# A nanobody against a bacterial GAF domain

The starting design is a nanobody of 118 residues, modelled with its three CDR loops and part of its framework against a bacterial GAF domain-containing protein. All structures here are computed, and every verdict on binding is a prediction drawn from a modelled interface, not a measurement.

Target sequence: MHINPERSDRPDYDLLVRQVTSVLEGERDLTANASQFSALVYDTLSSLNWAGFYFTVPSKKGEGQDLLVGPFQGKPACARIPFGRGVCGTTAVKRETIVVPDVHAFPGHIACDSASASEIVIPVIKDDKLIGVFDIDSPKPDRFSEEDRAGLEAMLAAFIAATDF

Starting nanobody: QVQLVESGGGLVQAGGSLRLSCAASRSDFSFIVMGWYRQAPGKQRELVADIFRGGWIRYADSVKGRFTIARDNAKNTAYLQMNSLKPEDTAVYYCNAVLDDDYATLLWGQGTQVTVSS

Structure prediction before any mutation:
């Protein structure tokens, strides 16, 4: 995969939602669709250094839940993140999107990739069940606007609709 | 069992101010994050503000510059100062918090009504 530096900083999210639907048509497998979705996001949005899923699993150490890394694009990342820890773990608990303009100011930030400066994490929810989170990192501070949040949430909704969990 | 108790709601004229408080029933826990959500009639519950133990804060765009969140970690209490209130701010305001425990338990208060008359 290559990153095109002329990728739009202001994507047409209506078009991208249609592209998600088209790319995922005919396949409902979670691994396949999560892999395709991560690749589509990583390829179409500018200035990203990571895009991928973490899935809810039982905690390794005690009672509770963890996030375990799933399909992604980018450099190797943290394999496991406890609920409540970092941006991803906080998103899993709060069940709403968290946009972090400066990851170095976020308390308890888990620095899986030192190149990251900003982050958006979106909960993956189906039928009121938390499946996991979708995590996107950028080396640029303040990369993710409200327009990006709304557009990415709409793209993720199309992924969820196309996928069996 | 830790409970969150909201106070400070009520009726206020547009342009006025209110201060909400959210107190934990015990002081022997710590919270990763405390925050405020609101739900207007016929609308979905929405974030108003969150404040993390380390002082990181986020605000909904609709309240930036008008509302200020703060926390007193010693009292396990969060405060929401609401200035320049508008009729659109009318809602039930709910406190929530995430415990710093093995479960990252999310707690909700029962809510407090804020009504802003025009």
């Amino acid at each position: 995969m290559h990153i095109n530096p002329e990728r739009s900083d202001r994507p047409d999210y209506d078009l991208l939602v249609r592209q998600v639907t088209s790319v995922l048509e005919g396949e409902r497998d979670l691994t396949a669709n999560a892999s395709q979705f991560s690749a589509l996001v990583y390829d179409t949005l500018s200035s990203l250094n990571w895009a991928g899923f973490y899935f809810t699993v039982p905690s390794k150490k005690g009672e509770g839940q963890d996030l375990l890394v799933g399909p992604f694009q980018g450099k190797p990342a943290c394999a496991r993140i406890p609920f409540g820890r970092g941006v991803c773990g906080t998103t899993a608990v709060k069940r709403e999107t968290i946009v972090v303009p400066d990851v170095h100011a976020f308390p308890g930030h888990i620095a899986c990739d030192s190149a990251s400066a900003s982050e958006i994490v979106i909960p993956v929810i189906k039928d009121d069940k938390l499946i996991g989170v979708f995590d996107i990192d950028s080396p640029k501070p303040d990369r993710f606007s409200e327009e990006d949040r709304a557009g990415l949430e709409a793209m993720l909704a199309a992924f969820i609709a196309a996928t069996d969990f | 069992q830790v409970q969150l108790v909201e106070s400070g709601g009520g009726l206020v004229q547009a342009g006025g101010s209110l201060r909400l408080s959210c107190a934990a029933s015990r002081s022997d826990f710590s919270f990763i994050v405390m925050g405020w959500y609101r739900q207007a009639p016929g609308k979905q519950r929405e974030l108003v503000a969150d404040i993390f133990r380390g002082g990181w804060i986020r605000y909904a765009d609709s309240v930036k510059g008008r509302f200020t969140i703060a926390r007193d970690n010693a009292k396990n209490t969060a405060y929401l100062q609401m200035n320049s209130l508008k009729p659109e701010d009318t809602a039930v305001y709910y406190c929530n918090a995430v415990l710093d425990d093995d479960y990252a338990t999310l707690l909700w208060g029962q809510g407090t009504q804020v009504t802003v008359s025009s």

Numbering runs sequentially along each chain, not by an antibody scheme. The binder's Tyr37, Asp50 and Asn96 make polar contacts with the target's Lys94, and its Arg58 pairs with the target's Glu96. In CDR2, Phe52 and Trp56 lie against a patch around the target's Phe106. CDR3 reaches the target's Glu63, Gly64, Phe83, Arg85 and Val93, while Ile32 in CDR1 rests on the target's Gly84.

Each candidate is compared with the parent sequence, the best design up to that point.

## CDR3

How does L106Q, in the binder's CDR3, fare?

Prediction: It underperforms in silico. The binder's Leu106 packs against Val93 in a target helix, and with glutamine no reliable pose emerges. A polar amide is probably a poor partner for valine's hydrocarbon side chain.

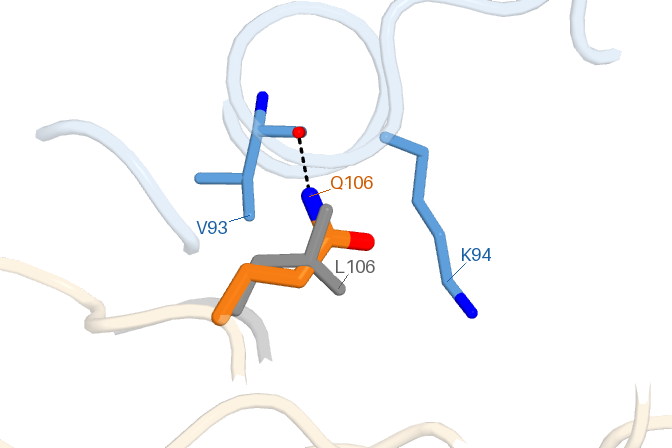
L106Q beside the target's Val93 and Lys94, with the old side chain gray, the new one orange and target residues blue. The close-ups each come from a single predicted structure, whose polar contacts are dashed; the text goes by what most predictions agree on, which may be fewer bonds.

What does N96Q, at the base of CDR3, do?

Prediction: Computed binding goes up sharply. Both amides hydrogen-bond to the target's Lys94. The binder's Val33 gains packing against that lysine as Tyr37 loses it, and Arg58 gives up its hydrogen bond to the backbone of the target's Thr97. Glutamine's extra reach may let the lysine settle more favorably. N96Q joins the parent sequence.

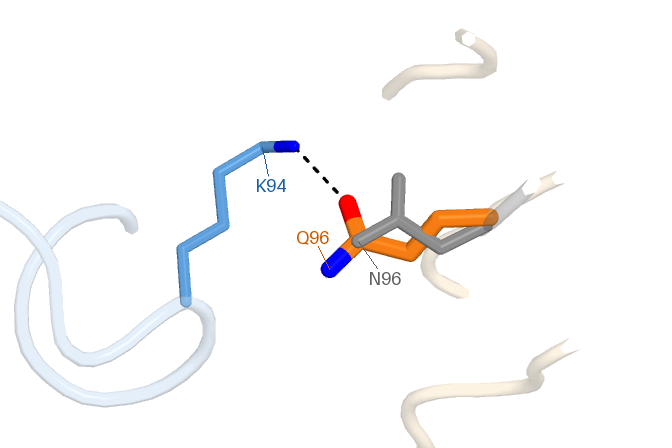
N96Q with the target's Lys94.

What follows from Y103F+L106E, both in CDR3?

Prediction: The pair is predicted to be very damaging, and the complex cannot be modelled with confidence. Phenylalanine lacks the hydroxyl of Tyr103, which hydrogen-bonds to the target's Glu63, and glutamate brings charge to the position facing the target's Val93. Either could be responsible.

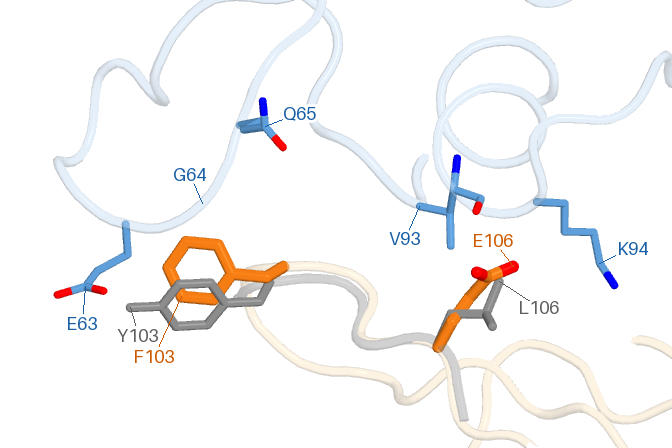
Y103F+L106E laid onto the parent's pose, near the target's Glu63, Gly64, Val93 and Lys94.

## CDR2 and the neighboring loops

How does the binder respond to F52L+L106G?

Prediction: Predicted affinity falls steeply, with no dependable pose. In the parent, CDR2's Phe52 lies against the target's Thr90, Phe106 and Pro107. Leucine offers less surface than that ring, and glycine removes the CDR3 side chain covering the target's Val93. Lost packing is a likely cause, though the two effects cannot be separated.

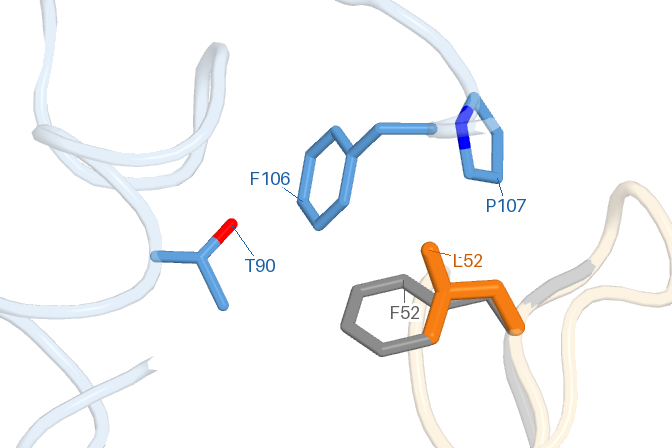
F52L overlaid on the parent's pose, with the target's Thr90, Phe106 and Pro107.

What is the effect of D50N in CDR2?

Prediction: The predicted effect is strongly negative, and the binder's placement becomes uncertain. Asp50 forms a salt bridge with the target's Lys94 while lying near the like-charged Glu96. Asparagine keeps the size but drops the charge, suggesting that the bridge is worth more than any relief from repulsion.

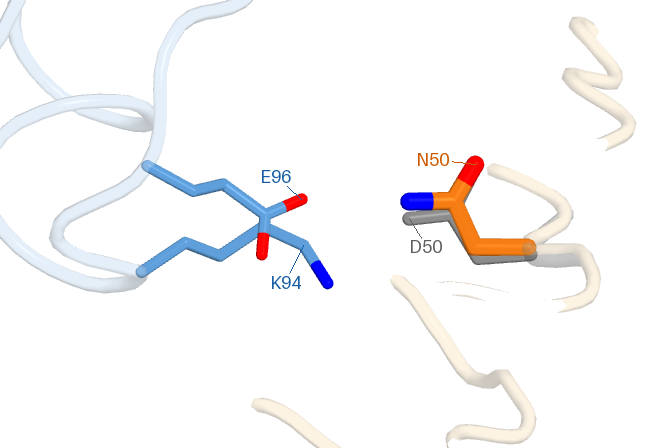
D50N placed on the parent's pose, beside the target's Lys94 and Glu96.

What happens with V33Y+G54M, in CDR1 and CDR2?

Prediction: This candidate underperforms badly in silico and yields no trustworthy pose. In the parent, Val33 packs against the target's Lys94, and Gly54 only grazes the target's Pro107. Both substitutions add bulk, so crowding at either site is plausible.

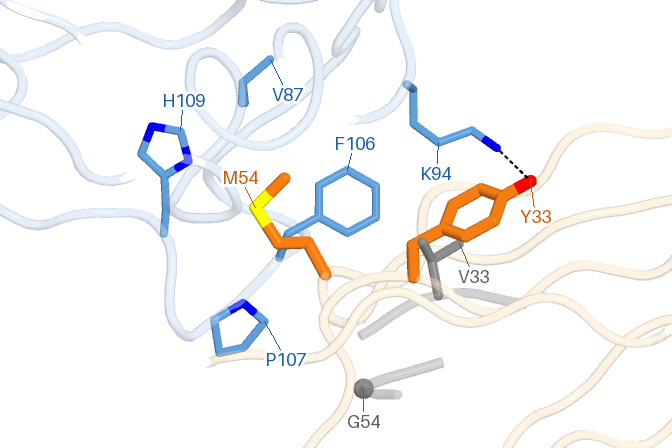
V33Y+G54M with the target's Val87, Lys94, Phe106, Pro107 and His109.

Where does L106S, in CDR3, leave the design?

Prediction: Computed binding drops a long way, and the model finds no convincing arrangement. Serine is small and polar where leucine covers the target's Val93. Together with the glutamine result, this points to a need for hydrophobic bulk here.

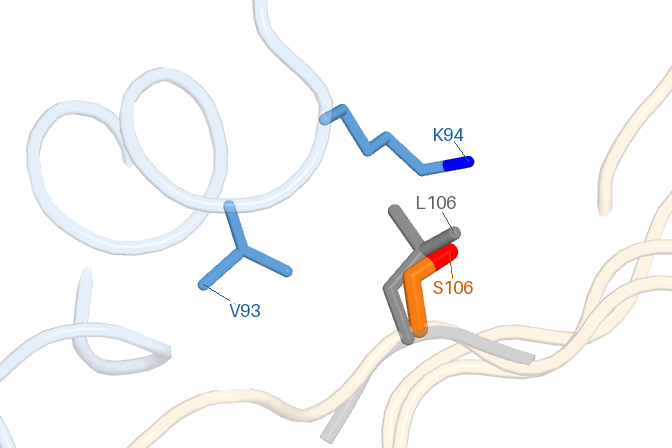
L106S superimposed on the parent's pose, near the target's Val93 and Lys94.

How does D50E, in CDR2, compare with the parent?

Prediction: Predicted affinity falls markedly. Glutamate still forms the salt bridge with the target's Lys94, but the binder's Val33 no longer packs on that lysine. The longer side chain may disturb the local fit. Considering asparagine too, the position seems to need both aspartate's charge and its short reach.

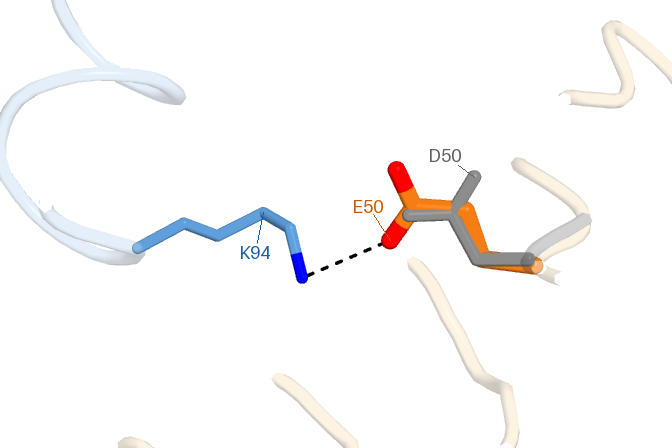
D50E with the target's Lys94.

## Around the target's Gly64, Gly84 and Val93

What comes of I32L in CDR1?

Prediction: The substitution is predicted to be advantageous. Leucine rests on the target's Gly84 as isoleucine does, and elsewhere the binder's Arg58 picks up packing against the target's Ile98. Branching farther from the backbone may suit this loop surface, though the contacts do not settle the reason. I32L is carried forward alongside N96Q.

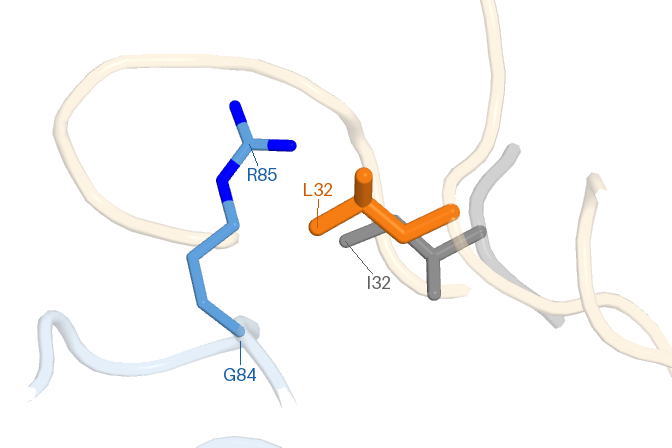
I32L beside the target's Gly84 and Arg85.

What does V98P do in CDR3?

Prediction: Computed binding goes down heavily, leaving no credible pose. The binder's Val98 packs against the target's Val93. Proline restricts the backbone and lacks an amide hydrogen, so it may distort the loop that presents this contact.

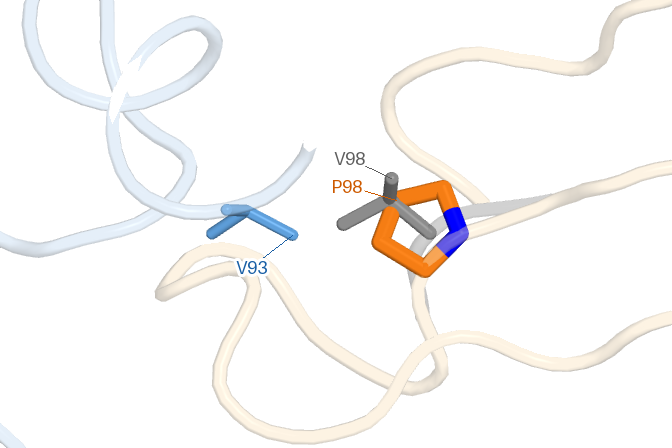
V98P laid onto the parent's pose, with the target's Val93.

And Y103D, farther along CDR3?

Prediction: The predicted effect is negative. In this parent, Tyr103 packs against the target's Glu63 and Gly64. Aspartate makes a hydrogen bond to the Gly64 backbone, but gives up the ring's packing and puts a negative charge near Glu63. Those costs appear to outweigh the new bond.

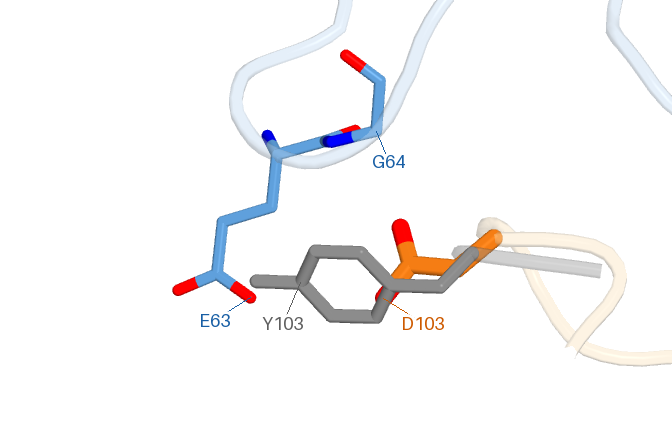
Y103D with the target's Glu63 and Gly64.

How does G55Q+D102G, in CDR2 and CDR3, turn out?

Prediction: The combination is predicted to be highly damaging, with no well-defined binding mode. The parent's Gly55 only brushes the target's Pro107, and its Asp102 is just within reach of the target's Glu63 and Gly64. Such faint contacts explain little. Removing one glycine and adding another could alter the shape of either loop.

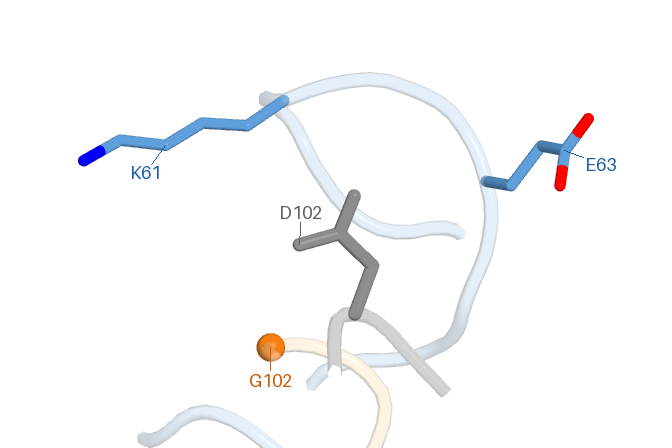
D102G near the target's Lys61 and Glu63.

What is the result of V98I+Y103H in CDR3?

Prediction: This candidate outperforms the parent in silico. The binder's new Ile98 keeps the contact with the target's Val93 and extends to Lys94, which the binder's Val33 stops packing against. His103 stays on the target's Gly64 but loses tyrosine's packing on Glu63. Fuller coverage of the helix may help, but neither substitution is tested alone. Both enter the parent sequence.

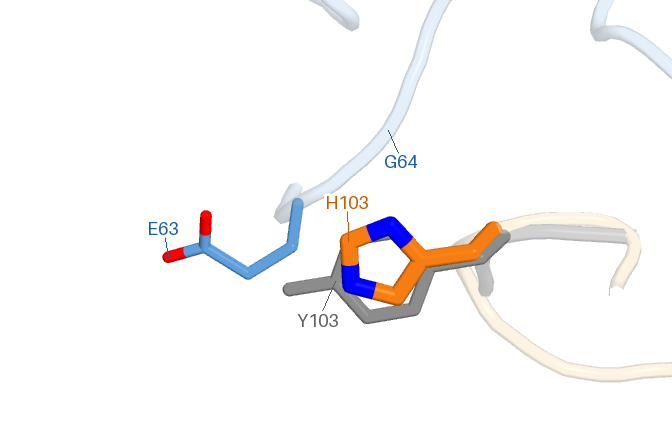
Y103H beside the target's Glu63 and Gly64.

What happens when the binder's CDR3 takes I98A?

Prediction: Predicted affinity falls sharply. Isoleucine packs against the target's Val93 and Lys94, whereas alanine scarcely reaches Val93. The binder's Phe52 gains packing on the target's Pro107, but its Leu32 loses Arg85 and its Arg58 loses the target's Ile98. A gap over the helix may unsettle the wider interface.

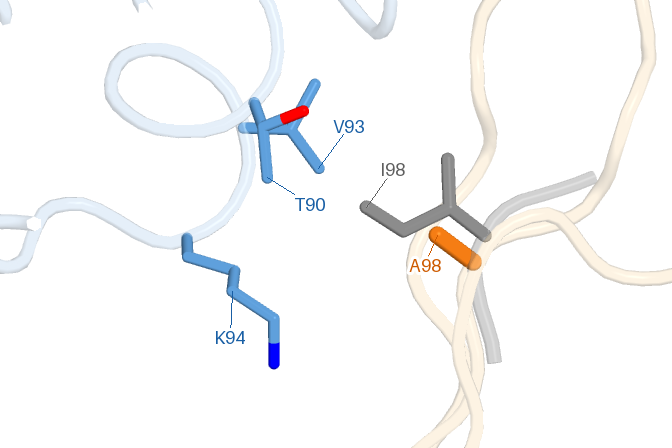
I98A with the target's Thr90, Val93 and Lys94.

How does L32Y, in CDR1, perform?

Prediction: Computed binding goes down. Leu32 in this parent packs against the target's Gly84 and Arg85, while tyrosine keeps only Gly84. The binder's Asp100 loses its salt bridge to Arg85, although its Arg53 is also no longer close to that like charge. The larger ring may push the arginine away from its partners.

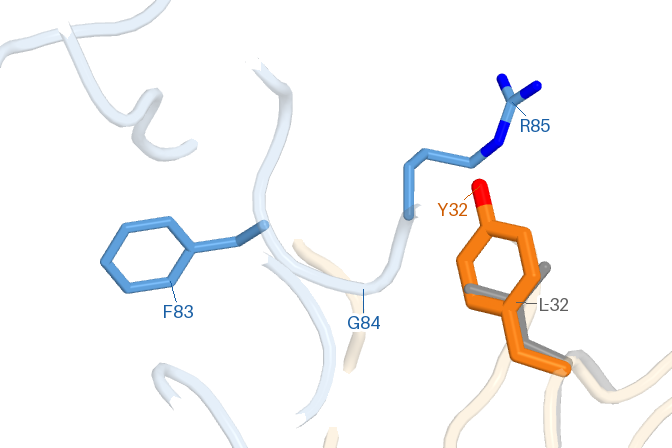
L32Y near the target's Phe83, Gly84 and Arg85.

## The resulting interface

The best design overall carries I32L+N96Q+V98I+Y103H. It outperforms the starting nanobody in silico by a wide margin, and its interface is modelled with confidence.

Final nanobody: QVQLVESGGGLVQAGGSLRLSCAASRSDFSFLVMGWYRQAPGKQRELVADIFRGGWIRYADSVKGRFTIARDNAKNTAYLQMNSLKPEDTAVYYCQAILDDDHATLLWGQGTQVTVSS

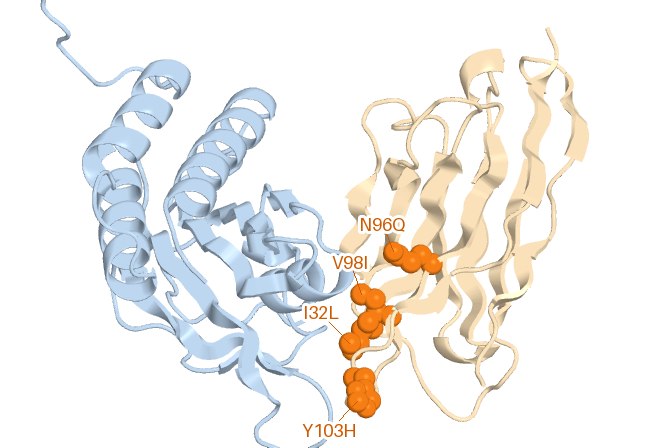
The whole final complex, with the target pale blue, the binder pale orange and side chains that differ from the start as orange spheres.

## What the target asks of a binder

The predictions favor a closely fitted polar setting for the target's Lys94: a short acid at binder position 50, glutamine at 96 and a hydrogen bond from Tyr37. Next to it, the target's Val93 calls for substantial aliphatic side chains, supplied by the binder's Ile98 and Leu106.

At the target's Gly84 and Arg85, the models prefer leucine at binder position 32, with Asp100 providing a salt bridge. A ring at binder position 103 appears to suit the target's Gly64. The binder's Phe52 and Trp56 cover the patch around the target's Phe106, and its Arg58 pairs with the target's Glu96, though none of these three is varied alone.

The predictions argue against neutralizing or lengthening the binder's Asp50, and against polar residues at 106, alanine or proline at 98, tyrosine at 32 and aspartate at 103. Overall they favor modest changes in shape that preserve the existing charge pairs and hydrophobic packing.